# Side-chain replacements in a minibinder against a bacterial HIT domain-containing protein

The target is a bacterial HIT domain-containing protein.

Target sequence: MSDSIFTKIIKGEIPCHKVYEDDKTLAFLEINPIQPGHVLVVPKVQKHIWDLPDEDYHALMSSVKKVANRIQEVLKPDRVGLQVVGVDVRDHAHVHVFPFNGMAEYRQLPHPAGDEELAEMAEKLRFSN

Starting binder sequence: SREGTKRLTERTIKEIRGHGGRLTPEAVRLIEEAVKVAAPQNPTIANYMARHLRNFKAGDDRPKIAKVIMVLLERLLRFLQ

The two are predicted to dock like this:
Amino acid sequence: MSDSIFTKIIKGEIPCHKVYEDDKTLAFLEINPIQPGHVLVVPKVQKHIWDLPDEDYHALMSSVKKVANRIQEVLKPDRVGLQVVGVDVRDHAHVHVFPFNGMAEYRQLPHPAGDEELAEMAEKLRFSN
Amino acid sequence: SREGTKRLTERTIKEIRGHGGRLTPEAVRLIEEAVKVAAPQNPTIANYMARHLRNFKAGDDRPKIAKVIMVLLERLLRFLQ
């Protein structure tokens, strides 16, 4: 079984801008955000989201909630949205979590973020512990 | 095409390996082409390759960037198989 791109990020083989991590999950900034503050939350278990053992699924969605609340607290958007798509990484669950003000922002095309922009956003959103 | 992308990815990997894992000017050109042709098929891998190549061009030639790009190329090749 080959490691997904997200497993390689979890292992540190591909660098990321980490926001939150616990025993079962990792949250890091999307490098092509729909909106500034766009985070990906992934389980450390490499499975499609609907194949996750219940314990790993619950941990994933708990971390999603924590990240969404952090985005709300720090960036104060009108809404924080979720997307589960998984088209080009079919073997590893990932939940998109991002802020938006109105549906036009929600529907924007992804746009590359610079490294300094991502580093500054990670500093804002990163959990203390 | 999927087969064309696979052959380009293989060629790119061979070029990098043939030069001690370094990103020569030819390797950079091949990576640029690989990003372009891979984007419709796997935008996630293509976007990560594009970002690391951009960082390579903007800064020092670092062994870490070359290793990351090789990991991404090998993952792209497995995706295309």
């Amino acid at each position: 079984m080959s490691d997904s791109i997200f497993t390689k990020i979890i292992k540190g083989e591909i660098p990321c801008h980490k926001v939150y991590e616990d025993d079962k999950t990792l949250a890091f900034l999307e490098i092509n955000p729909i909106q500034p503050g766009h985070v990906l939350v992934v389980p450390k278990v490499q499975k499609h989201i609907w194949d996750l053992p219940d314990e790993d699924y619950h941990a994933l969605m708990s971390s999603v909630k924590k990240v969404a609340n952090r985005i709300q607290e720090v960036l104060k958007p009108d809404r924080v949205g979720l997307q589960v798509v998984g088209v080009d990484v079919r073997d590893h669950a990932h939940v998109h979590v991002f802020p938006f003000n109105g549906m036009a922002e929600y529907r924007q095309l992804p746009h590359p973020a610079g490294d300094e922009e991502l580093a500054e956003m990670a500093e804002k959103l990163r959990f203390s512990n | 095409s999927r087969e064309g992308t696979k052959r380009l990815t293989e060629r790119t990997i061979k070029e990098i390996r043939g030069h001690g894992g370094r990103l020569t000017p030819e390797a950079v050109r091949l990576i640029e082409e690989a990003v372009k042709v891979a984007a419709p098929q796997n935008p996630t891998i293509a976007n990560y390759m594009a970002r690391h190549l951009r960082n390579f061009k903007a800064g020092d030639d670092r062994p870490k960037i070359a290793k990351v790009i090789m990991v991404l190329l090998e993952r792209l090749l497995r995706f295309l198989q």

All structures and binding effects described here come from computation, and only experiments could confirm them.

## Candidate 1: Arg54 to Phe and Val68 to Ile

Q: The binder's Arg54 has no steady partner on the target, while Val68 rests against target Ile14 and Pro15. What happens when they become Phe and Ile, respectively?

A: The candidate ranks far worse than the start, which remains the running best. No reliable bound arrangement emerges, so contacts cannot explain the result or assign it to either replacement.

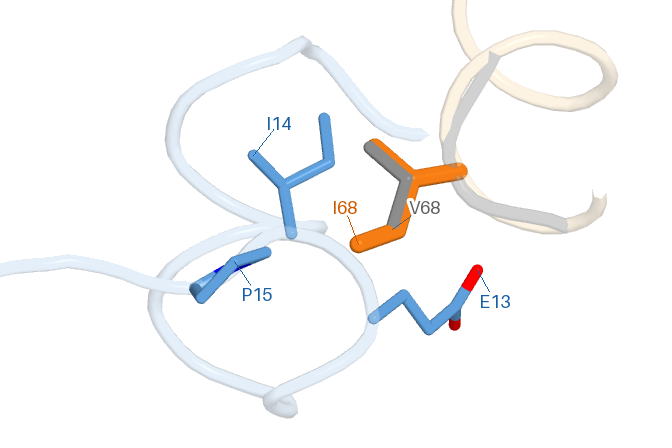
Val68 (gray) to Ile (orange), overlaid on the earlier design's pose, with target Glu13, Ile14 and Pro15 in blue. These views use one predicted model apiece and draw its polar contacts as dashes; the description keeps to bonds found in a majority of the models.

## Candidate 2: Arg51 to Tyr and Arg78 to Lys

Q: Binder Arg51 touches target Ile31, hydrogen-bonds to the Ala113 backbone and forms a salt bridge with Asp115. Binder Arg78 hydrogen-bonds to target Ser2. How do Tyr51 and Lys78 compare?

A: Together they are predicted to boost binding, and both are carried forward. Tyr51 hydrogen-bonds to target His17 and Asp115 and lies against Ile31, Asp115 and Leu118, while Lys78 only grazes Ser2. Binder Arg54 takes over the bond to Ala113, although Asn55 loses its bond to target Asp115 and Arg75 its salt bridge with target Asp91. A ring tipped with a hydroxyl plausibly suits this partly greasy, partly polar patch, but neither replacement is tested alone.

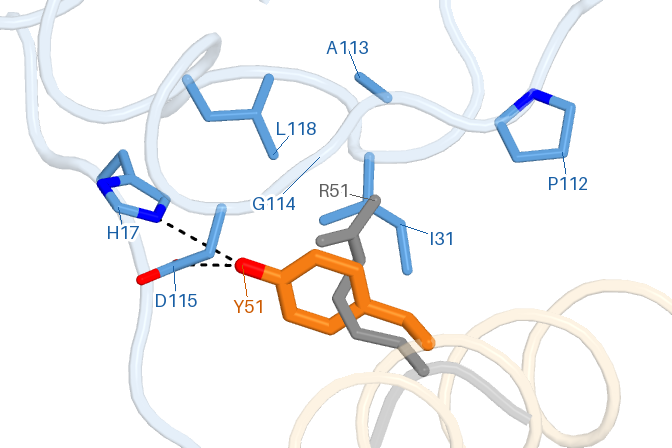
Arg51 to Tyr, with target residues including His17, Ile31, Asp115 and Leu118.

## Candidate 3: Asn47 to Arg and Val71 to Asn

Q: Binder Asn47 brushes target Ile31 and Asn32, and Val71 sits against target Lys8 and Ile14. What follows from Arg at 47 and Asn at 71?

A: The pair is predicted to destabilize the complex greatly and is dropped. Arg47 contacts target Asn32 and forms a salt bridge with Asp88, but binder Thr44 loses its hydrogen bonds to that aspartate. Asn71 hardly reaches target Lys8 and Glu13 and leaves Ile14. Lost nonpolar packing may be the cost, though the two effects cannot be separated.

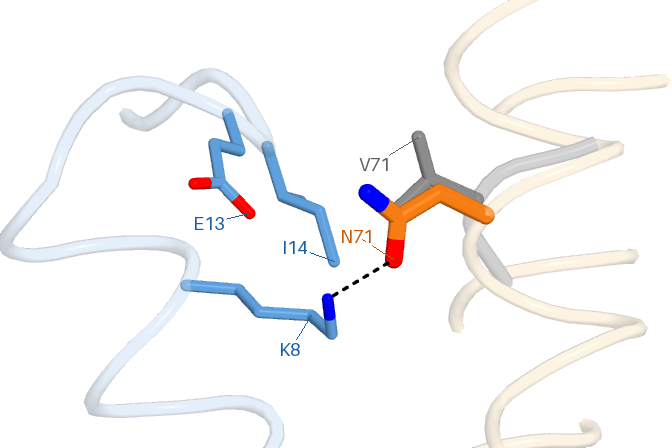
Val71 to Asn, beside target Lys8, Glu13 and Ile14.

## Candidate 4: Leu72 to Tyr

Q: Leu72, on the binder's fourth helix, nestles against target Ile5 and Ile14. How does Tyr fare there?

A: It is predicted to diminish binding, so Leu72 stays. Tyr reaches both isoleucines, but binder Thr44 loses target Ile5 and Val89, and binder Tyr48 loses Ile9. The larger ring probably disturbs neighboring packing more than new contacts with target Asp88 and Asp91 can repay.

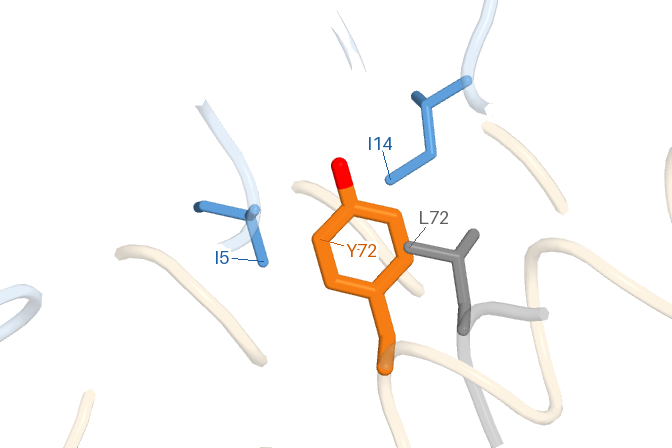
Leu72 to Tyr, with target Ile5 and Ile14.

## Candidate 5: Ile45 to Leu

Q: Ile45, on the binder's third helix, makes only glancing contact with target Ile5. What does its isomer Leu do?

A: The replacement is predicted to be harmless, but is not adopted. Leu45 sits more fully against Ile5, which apparently adds little at a residue the binder already contacts from several positions.

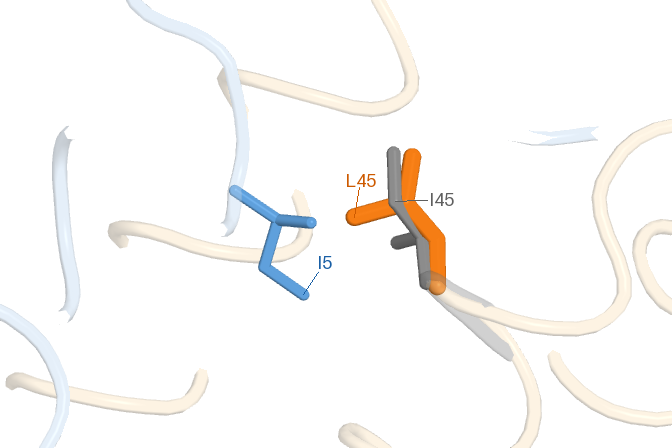
Ile45 to Leu, next to target Ile5.

## Candidate 6: Arg75 to Leu

Q: Binder Arg75, on the fourth helix, hydrogen-bonds to the backbone of target Asp3 and leans on Lys8. What is the effect of Leu here?

A: This replacement is predicted to boost binding greatly and joins the running best. Leu75 gives up the hydrogen bond, keeps Lys8 and adds target Ile5. It likely extends the binder's hydrophobic face, covering nonpolar surface without the cost of pinning down a flexible, charged side chain.

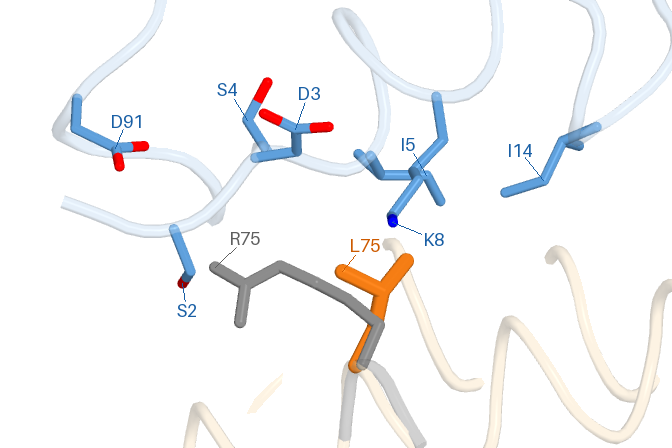
Arg75 to Leu, with target residues including Asp3, Ile5 and Lys8.

## Candidate 7: Asn55 to Arg

Q: Binder Asn55, on the third helix, scarcely meets target Asp115. How does a positively charged Arg compare?

A: The candidate ranks about the same, and Asn55 is kept. Arg55 lies against Asp115 and forms a salt bridge with it. The attraction may be offset by the cost of shedding water and restraining a long side chain.

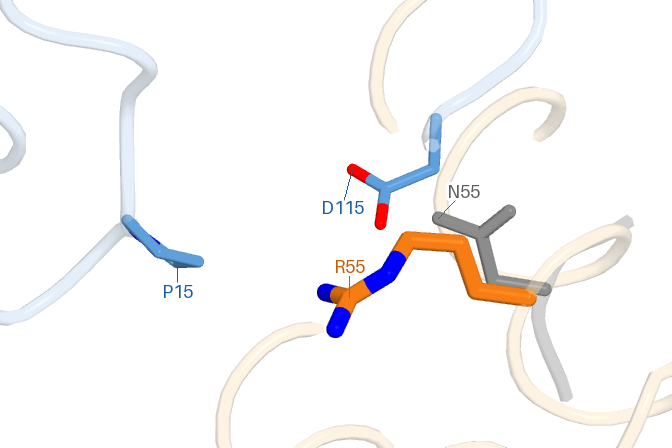
Asn55 to Arg, with target Pro15 and Asp115.

## Candidate 8: Leu8 to Lys and Val71 to Ile

Q: Leu8, on the binder's first helix, has no lasting target contact, while Val71 touches target Lys8 and Ile14. What if they become Lys and Ile, respectively?

A: Predicted binding is essentially unchanged, and neither is retained. The new lysine also finds no steady partner. Ile71 keeps valine's contacts and adds target Glu13, suggesting that this position accepts a slightly larger aliphatic group.

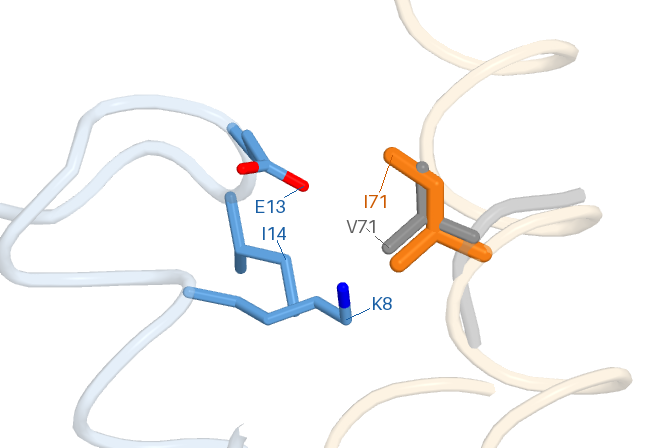
Val71 to Ile, beside target Lys8, Glu13 and Ile14.

## Candidate 9: Tyr48 to Leu

Q: Binder Tyr48, on the third helix, contacts target Ile5, Ile9, Ile14 and Ile31. How does Leu do among these isoleucines?

A: It is predicted to be very harmful, so Tyr48 remains. Leu48 holds Ile5 and Ile31 but misses Ile9 and Ile14, and binder Val68 also loses Ile14. Hydrophobicity alone seems insufficient, since spanning this cluster probably takes the reach and breadth of the ring.

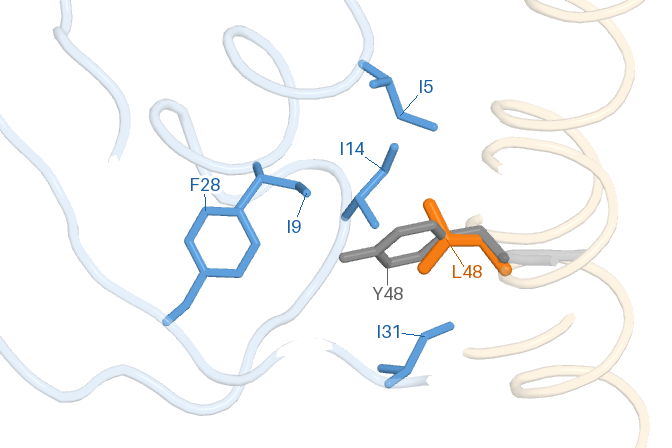
Tyr48 to Leu, among target Ile5, Ile9, Ile14, Phe28 and Ile31.

## Candidate 10: His52 to Gly and Asn55 to His

Q: Binder His52 rests on target Pro15, and Asn55 skims target Asp115. What results from Gly at 52 with His at 55?

A: This candidate ranks far worse and is set aside. His55 touches and hydrogen-bonds to Asp115, but Gly52 makes no steady contact. Glycine may both uncover Pro15 and loosen the third helix, although its share of the loss is not isolated.

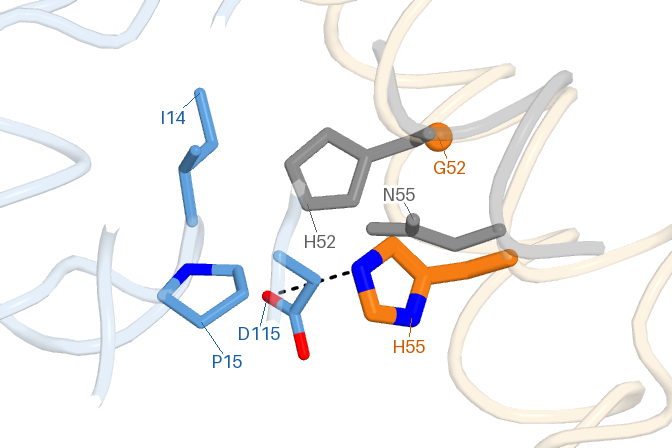
His52 to Gly and Asn55 to His, with target Ile14, Pro15 and Asp115.

## Candidate 11: Asp60 to Lys

Q: Asp60, in a binder loop, lies close to target Asp115. What does reversing its charge with Lys do?

A: The reversal is predicted to stabilize the complex, giving a new running best. Lys60 forms salt bridges with target Asp115 and Glu116. The likely benefit is twofold, removing a repulsion and adding an attraction, which may explain the contrast with Arg55.

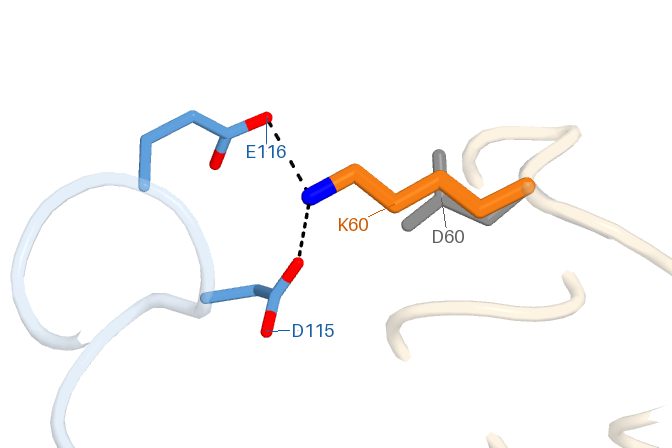
Asp60 to Lys, with target Asp115 and Glu116.

## Candidate 12: Lys78 to Ser

Q: Binder Lys78, late in the fourth helix, touches target Ser2. How does a short Ser compare?

A: The ranking hardly moves, and Lys78 stays. Ser78 hydrogen-bonds to Ser2, while binder Thr44 loses a hydrogen bond to target Asp88. These changes may cancel, or both may matter little.

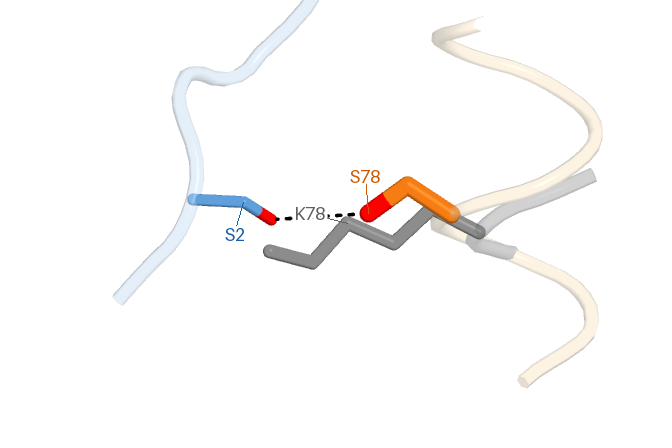
Lys78 to Ser, next to target Ser2.

## Candidate 13: Asn42 to Ser

Q: The binder's loop residue Asn42 lightly brushes target Asp88. What happens with Ser in its place?

A: Ser is predicted to be harmless but brings no gain, leaving the running best as it is. It hydrogen-bonds to Asp88, perhaps merely replacing bonds that both groups would make with water.

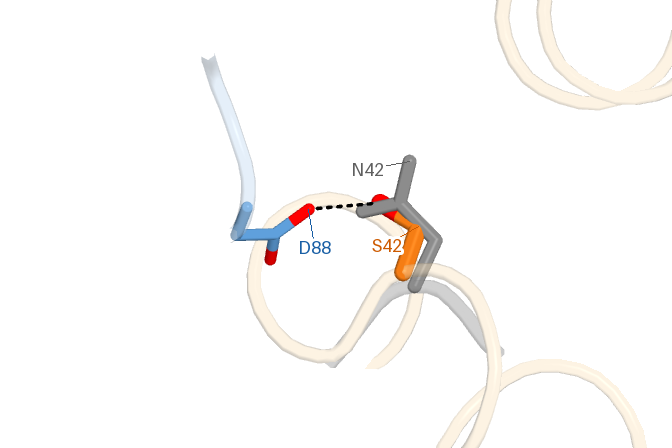
Asn42 to Ser, next to target Asp88.

## Candidate 14: Lys60 to His and Leu72 to Lys

Q: Binder Lys60 pairs with target Asp115 and Glu116, and Leu72 contacts target Ile5 and Ile14. How do His60 and Lys72 fare?

A: They are predicted to diminish binding sharply and are discarded. The binder cannot be placed with confidence, so its contacts are unknown. Putting a charge against the isoleucines and weakening the salt bridges are both plausible causes.

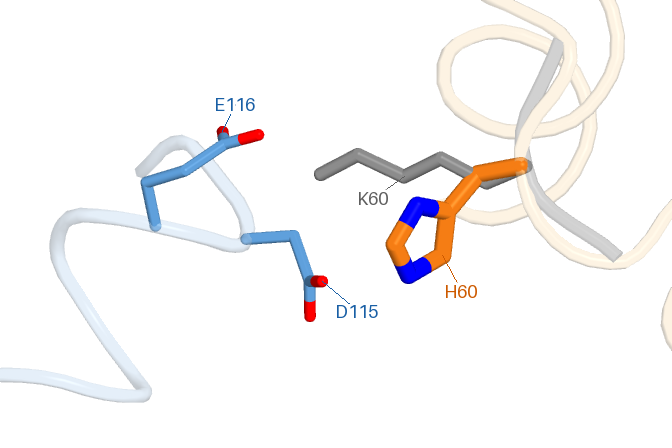
Lys60 to His, overlaid on the earlier design's pose, with target Asp115 and Glu116.

## Candidate 15: Lys60 to His and Leu72 to Phe

Q: What if binder Lys60, the partner of target Asp115 and Glu116, again becomes His, while Leu72, against target Ile5 and Ile14, becomes Phe?

A: This pair ranks far worse than the running best, which stands. His60 only grazes Asp115, and the salt bridges disappear. Phe72 keeps both isoleucines, but binder Thr44 loses target Ile5 and Val89, and binder Tyr48 loses Ile14. The resemblance to Tyr72 suggests that rings fit poorly here, though the mostly neutral histidine may also contribute.

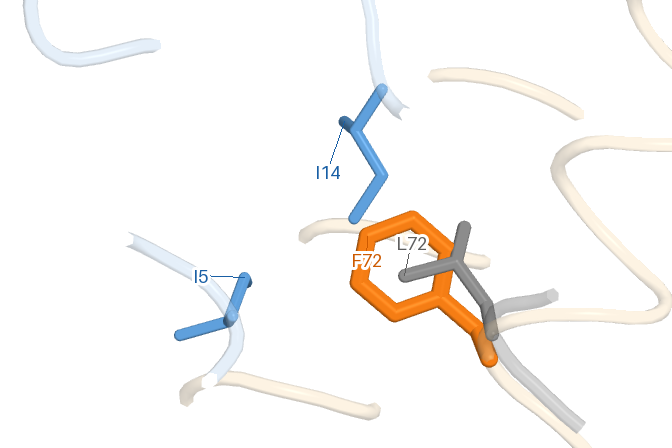
Leu72 to Phe, with target Ile5 and Ile14.

## Candidate 16: Pro43 to Glu

Q: Pro43, at the start of the binder's third helix, lies against target Asp88. What does Glu do there?

A: Binding is predicted to stay about level, and Pro43 is kept. Glu43 makes a backbone hydrogen bond to Asp88 but also brings a negative charge near it, so the two effects may balance.

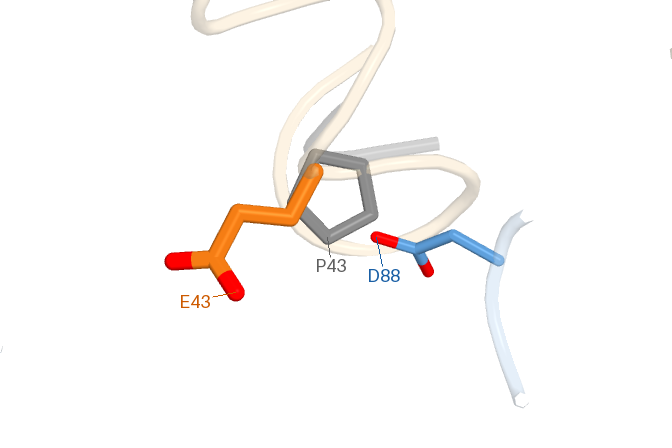
Pro43 to Glu, next to target Asp88.

## The design with Arg51 to Tyr, Asp60 to Lys, Arg75 to Leu and Arg78 to Lys

Candidate 11, which carries these four replacements, is the best overall. It ranks far better than the start, and its interface is predicted with confidence.

Final binder sequence: SREGTKRLTERTIKEIRGHGGRLTPEAVRLIEEAVKVAAPQNPTIANYMAYHLRNFKAGKDRPKIAKVIMVLLELLLKFLQ

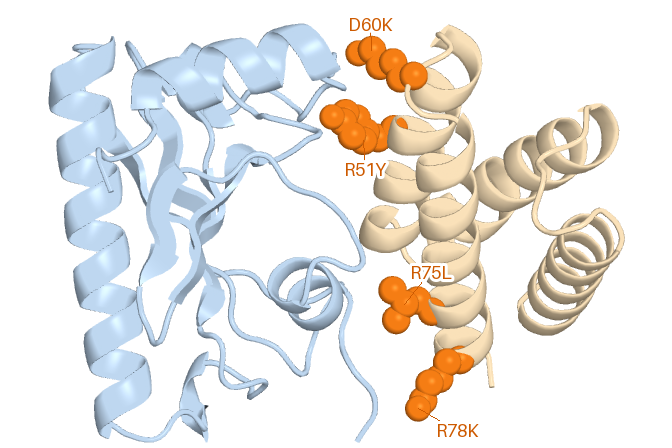
The whole final complex, with the target in pale blue, the binder in pale orange and side chains that differ from the start as orange spheres.

## What this target wants from a binder

The predictions favor a well-fitted hydrophobic face over target Ile5, Ile9, Ile14, Pro15 and Ile31. On the binder, that means a broad ring at Tyr48 and aliphatic side chains at Val68, Val71, Leu72 and Leu75, flanked by Thr44 and His52. Near target Asp115, they favor binder Tyr51, which combines packing with hydrogen bonds, and a positive charge at 60. Extra polar contacts from binder positions 42, 43, 55 and 78 bring no predicted gain.

The predictions disfavor shrinking binder Tyr48 to Leu or enlarging Leu72 to Tyr. With less certainty, because the replacements come in pairs, they also argue against Phe or Lys at 72, Asn at 71, Gly at 52 and His at 60.